User: The target is isochorismatase hydrolase from Acidithiobacillus, and the binder is a 73-residue minibinder.

Target sequence: MSQRNGLVVIDLQFGFSPDAGLVESIRDVARDYAVVVATRFCSLPDSLFRLRLGDGHDGGAIIDVGHSLIVDKPGYGLDQTAITALREFDVDEWGLVGSRTGACIMACAFSLWDAGIPFHVLHELCAVENGSLRDATEMILQRQFGQ

Starting binder: PITAEEFRRRLLAASPHVASVTVREELNEAPGNALRYHAEVRFKRSPRPVQFAVPPDDEEEFEAAFRIVRKLQ

A model of the two together, with the target as the first chain:
Amino acid sequence: MSQRNGLVVIDLQFGFSPDAGLVESIRDVARDYAVVVATRFCSLPDSLFRLRLGDGHDGGAIIDVGHSLIVDKPGYGLDQTAITALREFDVDEWGLVGSRTGACIMACAFSLWDAGIPFHVLHELCAVENGSLRDATEMILQRQFGQ
Amino acid sequence: PITAEEFRRRLLAASPHVASVTVREELNEAPGNALRYHAEVRFKRSPRPVQFAVPPDDEEEFEAAFRIVRKLQ
């Protein structure tokens, strides 16, 4: 019996201009996972993203990392559509990577926790604005989830 | 292995809530150039499609796709 791990790649989209080294690293690591699911951030027309941050917040097309599923994500966290889809794979635990550590990554971690879905964050494969945000996020996740 | 047309038909039949399914064949953009079926499933009451990218011979993944579509209402 072997453990089956899945990977959730958060908001890795061309319109967000992610670091090429990060993209390459995620592609390489994804090959070791049984299932790869990608989220595509796409805010709703009447959302606070559109009202407060303007029209340029759509990340556009997903960067191909060998994923088998793309689920639109209208907010920071994973919604019921994404959670329902993740539960249908025969996966024991999900790795969480993508962008950004102190925003969508943290929100998605709480979403998975609240849904009772085992997960871990691969912090080295998450985009951050700076080291202080990475450190803060790691402290929060360790305190709240024991990670 | 499943054909693209069979995949499309089974996705469309998986739930009465499905409005349309398109399936196309794609070579994997990642190294290796593996054939995949890219399916876009649109639901009658939801603006958010779900998209699958499944190799024709990966039975576990396209069976998961059918289960997912059955559960999304």

What is the site like?

Expert: It spans an exposed strand, neighbouring loops and nearby helices, mixing hydrophobic and charged side chains. All structures and outcomes here come from comparing computed predictions, not from measurements.

User: Call the best design so far the incumbent. Binder Glu60 and Arg67, in helix 2, form salt bridges with target Arg4 and Glu88 respectively. Could E60F+R67G give a tighter hold?

Expert: No, the predicted hold is looser, with no reliable placement of the binder. Losing the salt bridges may matter, and glycine may weaken the helix, but this step cannot separate the edits.

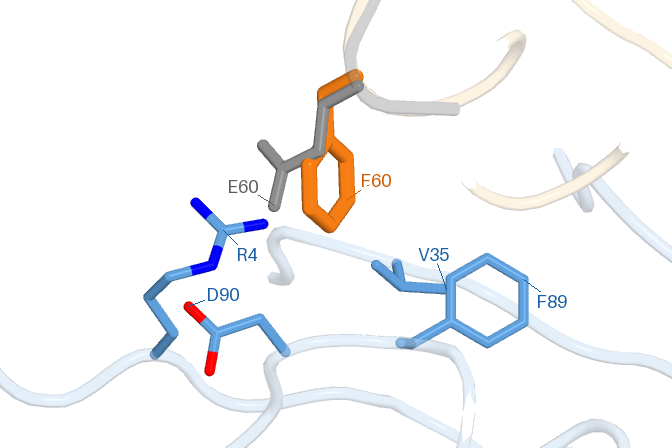
E60F near target Arg4, Val35, Phe89 and Asp90, with the old side chain gray, the new one orange and target residues blue. In every panel, a dashed line is a polar contact in that particular model; only those that persist from model to model count as bonds in the text.

User: Binder Leu72, just past helix 2, rests against target Thr81 and Thr84. How should L72F rank against the incumbent?

Expert: Far below it in predicted binding. Its pose is uncertain; perhaps the rigid ring is too large for the spot leucine fills.

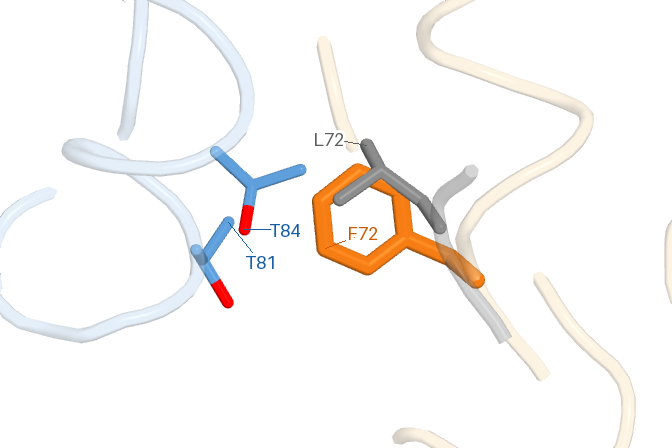
L72F beside target Thr81 and Thr84.

User: Binder Ile68, in helix 2, nestles against target Ala85, Glu88 and Phe89. Summarise what I68L does to binding.

Expert: Predicted binding is greatly reduced, and no dependable pose emerges. Leucine matches isoleucine in size, so where the side chain branches probably matters.

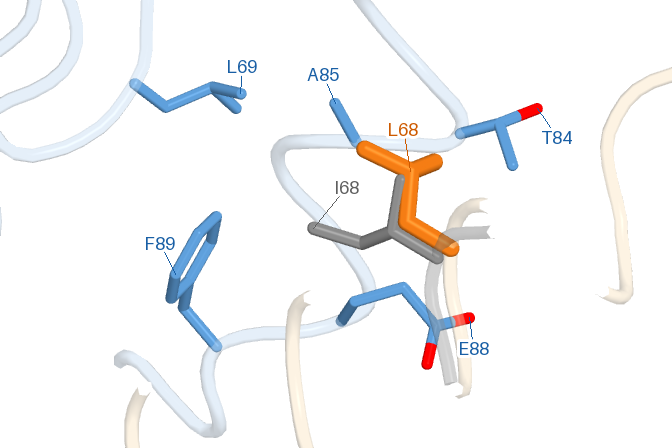
I68L among target Leu69, Ala85, Glu88 and Phe89.

User: Binder Ala53, in strand 3, touches target Ser68 and pairs with its backbone. Could A53H tighten the hold?

Expert: No, the modelled hold stays similar. Histidine keeps the pairing and also reaches target His67, apparently to little benefit, so alanine stays.

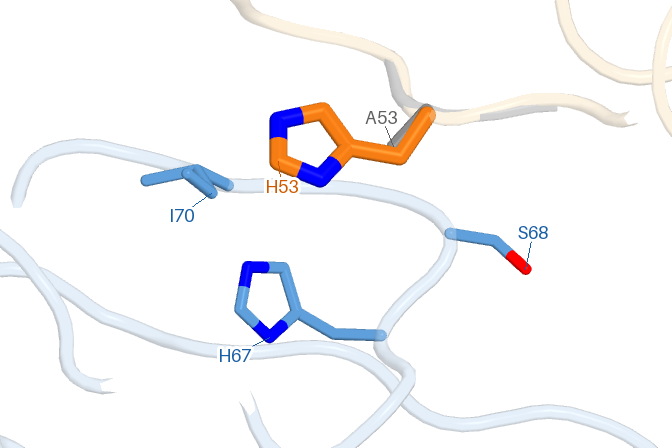
A53H with target His67, Ser68 and Ile70.

User: Binder Arg36, in strand 2, forms a salt bridge with target Asp64 and a hydrogen bond to the backbone of target His67. Where does R36L rank?

Expert: Far below the incumbent, with no trustworthy pose predicted. Leucine offers neither charge nor a side-chain hydrogen bond donor, which likely explains the drop.

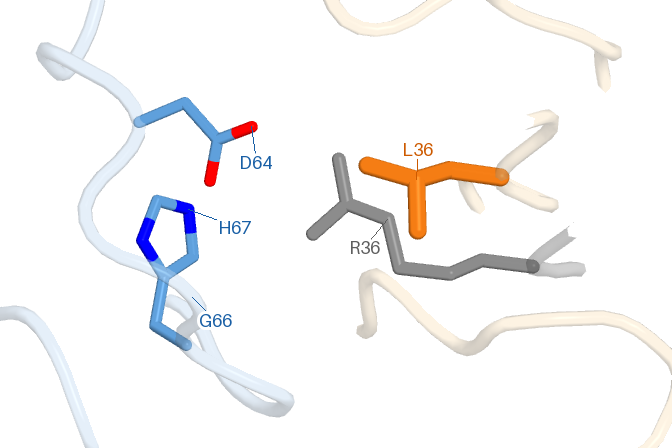
R36L near target Asp64, Gly66 and His67.

User: Binder Gln51, in strand 3, lies against target Ile70, their backbones hydrogen bonded. What is the consequence of Q51R?

Expert: Predicted binding is essentially unaltered, and the edit is left out. Arginine keeps the backbone bond and forms a salt bridge with target Asp72, while binder Asn28 meets target Asp64. Repulsion from nearby target Arg40 may cancel these gains.

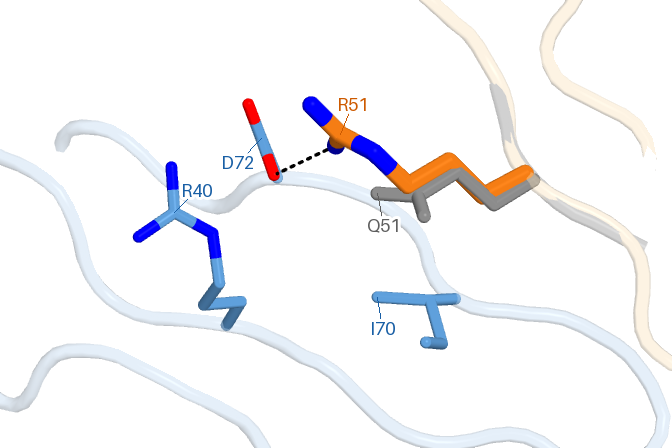
Q51R with target Arg40, Ile70 and Asp72.

User: Binder Val50, also in strand 3, only grazes target Leu69, Ile70 and Thr81. Could V50Y grip more tightly?

Expert: No, a much looser grip is predicted, without a settled pose. Light contact need not mean spare room, and tyrosine may crowd the paired strands.

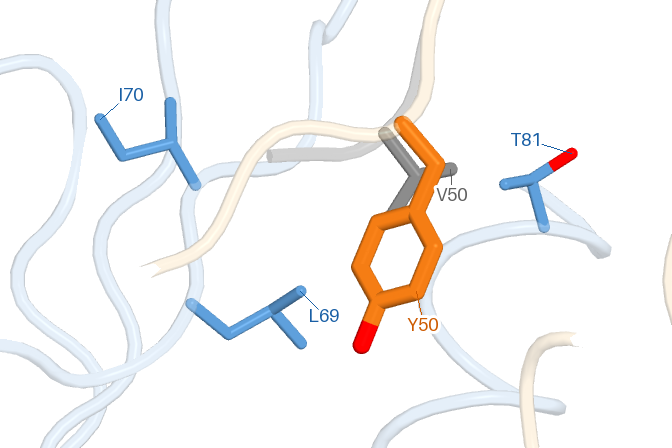
V50Y laid onto the earlier design's pose, with target Leu69, Ile70 and Thr81.

User: Return to binder Ile68, against target Ala85, Glu88 and Phe89. How does I68R rank?

Expert: Far below the incumbent in the predictions, which cannot place it reliably. Although target Glu88 is close, pushing a charge into this largely nonpolar contact is probably costly.

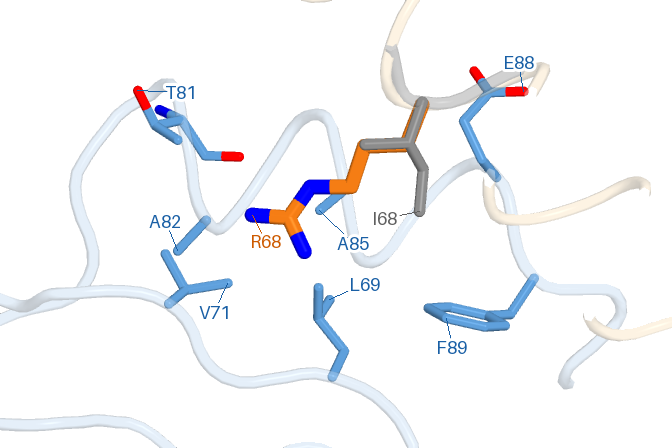
I68R laid onto the earlier design's pose, with target residues including Leu69, Ala85, Glu88 and Phe89.

User: Binder loop residue Glu29 leans on target Asp64 and makes a backbone hydrogen bond to it. Binder Glu61, in helix 2, brushes target Ala34 and Ser68. Summarise E29D+E61D.

Expert: Computed binding is about the same, so neither edit is kept. Binder Asp29 retains the backbone bond but loses the packing, and binder Asp61 hydrogen bonds to target Ser68. Both edits preserve charge, which may explain the tolerance.

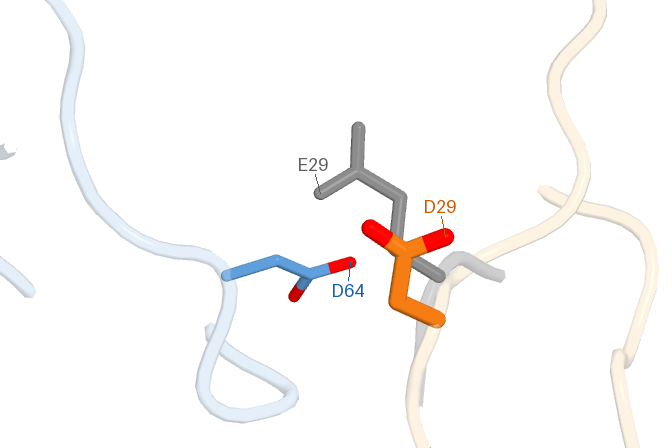
E29D beside target Asp64.

User: Besides its salt bridge, binder Arg67 lies against target Glu88 and hydrogen bonds to its backbone. Could R67Y hold more tightly?

Expert: No, the expected hold is far looser, and the pose is unresolved. Tyrosine presumably cannot reproduce arginine's combination of charge and reach.

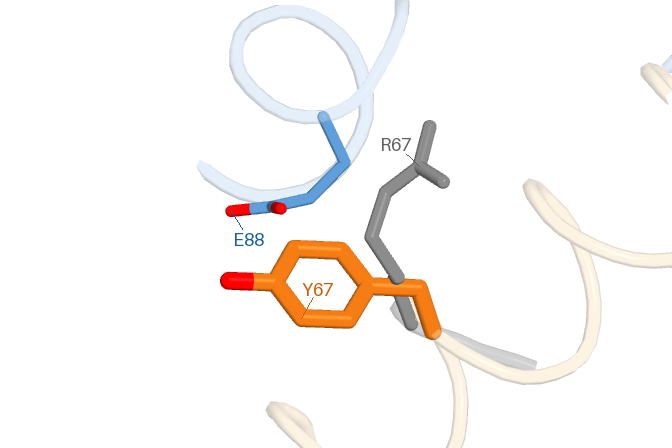
R67Y beside target Glu88.

User: How does R67N+L72Y rank, changing that same arginine and the binder leucine on target Thr81 and Thr84?

Expert: Far below the incumbent in predicted binding, with no credible pose. Either edit could be responsible: asparagine lacks the charge, and tyrosine resembles the phenylalanine that fared poorly in place of this leucine.

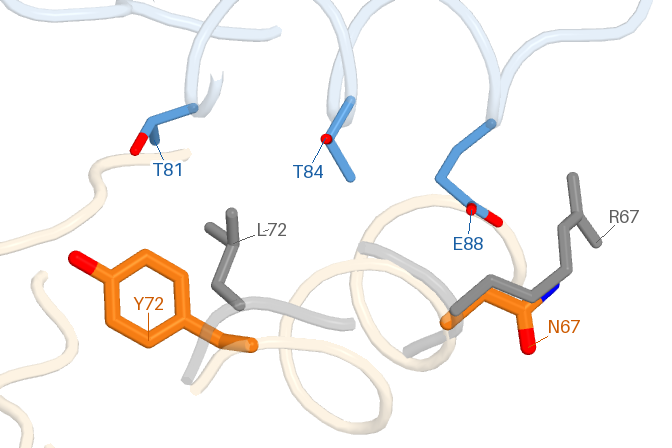
R67N+L72Y with target Thr81, Thr84 and Glu88.

User: What does I68M do at the binder's contact with target Ala85, Glu88 and Phe89?

Expert: It sharply reduces predicted binding and leaves the placement uncertain. With leucine, arginine and methionine all disfavored, the position seems to need isoleucine's particular shape, beyond simple hydrophobicity.

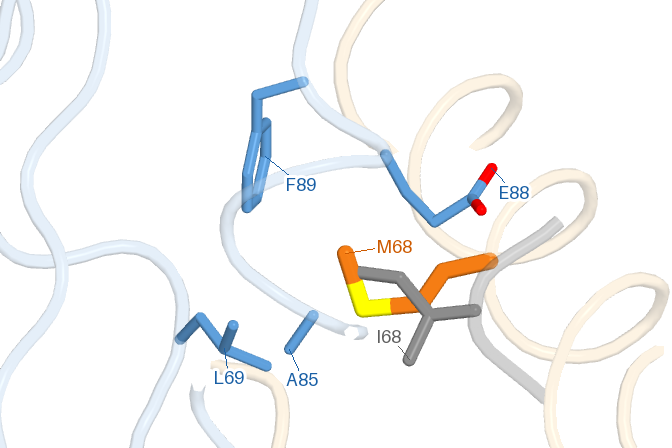
I68M among target Leu69, Ala85, Glu88 and Phe89.

User: Could E61D alone tighten the hold, given that binder Glu61 hardly reaches target Ala34 and Ser68?

Expert: No, the computed hold stays similar, and the starting design remains the incumbent. Aspartate again hydrogen bonds to target Ser68, perhaps merely replacing a bond to water.

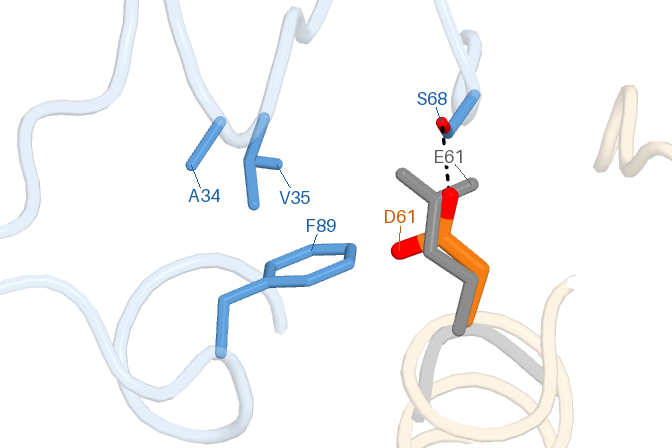
E61D near target Ala34, Val35, Ser68 and Phe89.

User: Binder Pro31 sits in a loop without lasting target contact. Where does P31R rank?

Expert: Above the incumbent in predicted binding, so it is carried forward. The arginine has no consistent partner either. Elsewhere, binder Arg48 gains contact with target Thr81 and a hydrogen bond to the backbone of target Asp72, while binder Glu26 nears the like-charged target Asp64. Removing proline may let the loop adjust, but the contacts give no clear explanation.

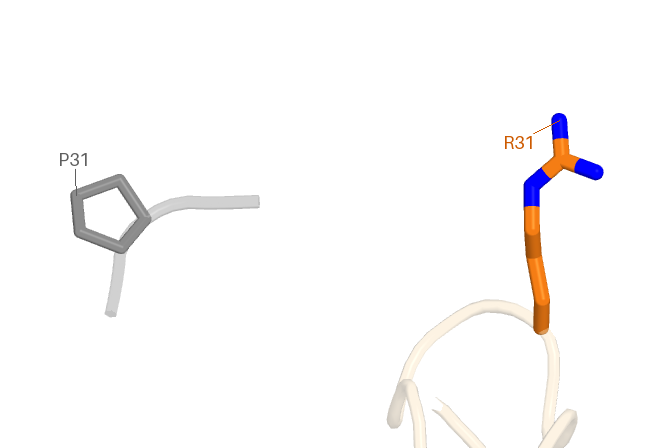
P31R with the old binder laid onto the new pose and no target residue close enough to draw.

User: In strand 3, binder Ala53 pairs with the backbone of target Ser68, while binder Val54 has no persistent contact. Summarise A53L+V54I.

Expert: Predicted binding is greatly enhanced, making this the incumbent. Binder Leu53 keeps the pairing and spreads over target His67, Ser68, Leu69 and Ile70, while binder Ile54 just skims target Ser68. Binder Ala30 settles against target Arg27, Asp64 and Val65, and the contacts gained in the previous step disappear. Leucine's nonpolar cover of the strand is a plausible cause, though this step isolates neither edit.

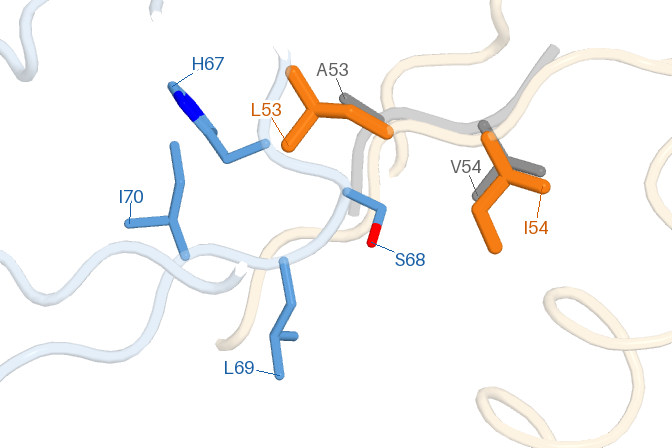
A53L+V54I along target His67, Ser68, Leu69 and Ile70.

User: Binder Phe52, on the same strand, rests on target Leu69. Could F52H strengthen the hold?

Expert: No, a similar hold is predicted, and phenylalanine stays. Histidine also covers target Leu69, suggesting that either ring serves.

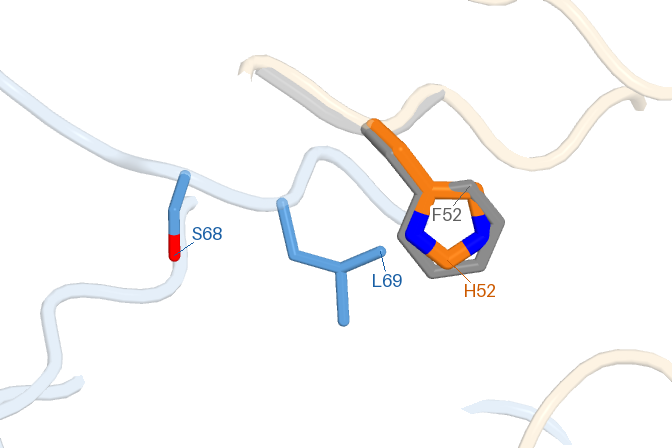
F52H beside target Ser68 and Leu69.

User: Binder Lys71, in helix 2, lies along target Glu88 and forms a salt bridge with it. How does K71Y rank?

Expert: Far below the incumbent in modelled binding. Tyrosine still touches target Glu88 but loses the salt bridge, so the positive charge is probably what counts.

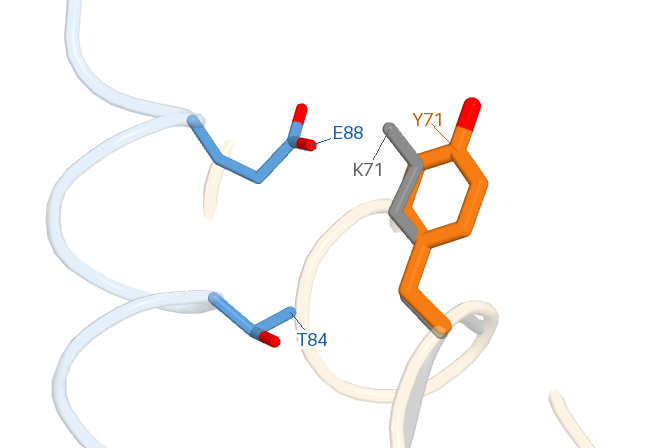
K71Y with target Thr84 and Glu88.

User: Binder loop residue Arg48 now touches target Asp72 and Pro74 and forms a salt bridge with target Asp79. What follows from R48F?

Expert: Enhanced predicted binding, so the edit joins the incumbent. Phenylalanine gives up the salt bridge, stays against target Asp72 and Pro74, and adds target Cys42 and Leu44. Covering this nonpolar patch seems worth more than the ion pair.

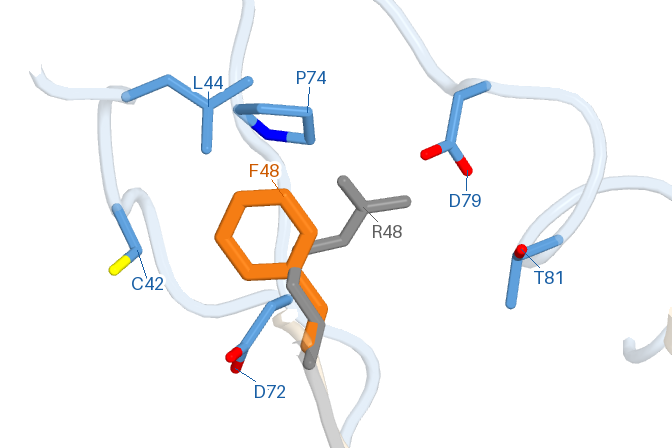
R48F with target Cys42, Leu44, Asp72, Pro74 and Asp79.

User: Binder Ala30, in a loop, sits against target Arg27, Asp64 and Val65, with a backbone hydrogen bond to target Arg31. Could A30S give a tighter hold?

Expert: No, the expected hold stays similar, so alanine is retained. Serine hydrogen bonds to the backbone and side chain of target Asp64 in place of alanine's contacts, apparently an even trade.

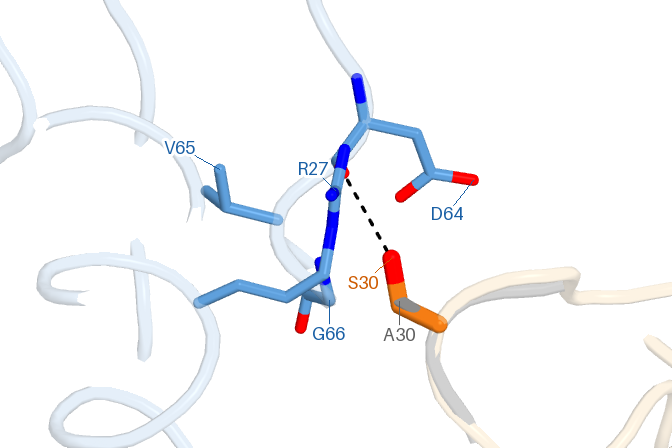
A30S near target Arg27, Asp64, Val65 and Gly66.

User: Which design ranks highest overall?

Expert: The one carrying P31R+R48F+A53L+V54I, which is predicted to bind far better than the start and has a confidently modelled interface.

Its sequence: PITAEEFRRRLLAASPHVASVTVREELNEARGNALRYHAEVRFKRSPFPVQFLIPPDDEEEFEAAFRIVRKLQ

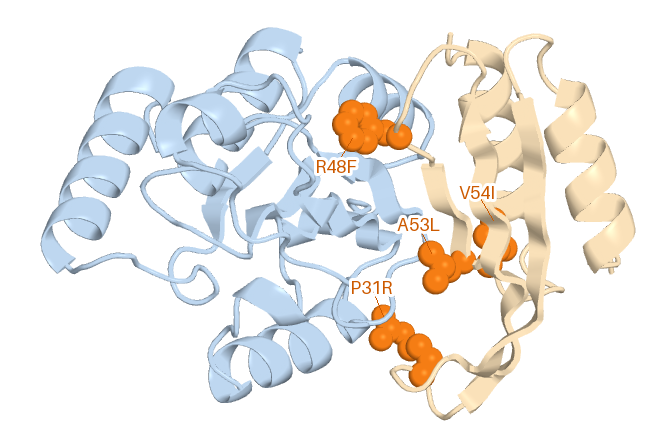
The whole final complex, with the target pale blue, the binder pale orange and side chains that differ from the start as orange spheres.

User: What does this target want from a binder?

Expert: The predictions favor a binder strand whose positions 51 and 53 pair with the backbones of target Ile70 and Ser68. Around that pairing they favor nonpolar cover from the binder: Leu53 together with Ile54, a ring at 52 over target Leu69, and Phe48 on target Cys42, Leu44 and Pro74.

In and just after helix 2, they favor a close fit, with binder Ala64 and Ile68 against target Phe89 and binder Leu72 on target Thr81 and Thr84. They also favor keeping binder Arg36 opposite target Asp64, and binder Arg67 and Lys71 around target Glu88. Binder Glu60 pairs with target Arg4, though no step tests it alone.

Arginine is preferred to proline at binder position 31. In the final model it hydrogen bonds to the backbone of target Ala30 and touches target Arg31 despite their like charges, but its advantage appears before those contacts do.

The predictions argue against replacing binder Ile68, even conservatively, putting aromatic rings at binder positions 50 or 72, or removing the positive charges at 36, 67 and 71. Extra polar contacts from binder positions 30, 51 and 61 bring no clear predicted gain.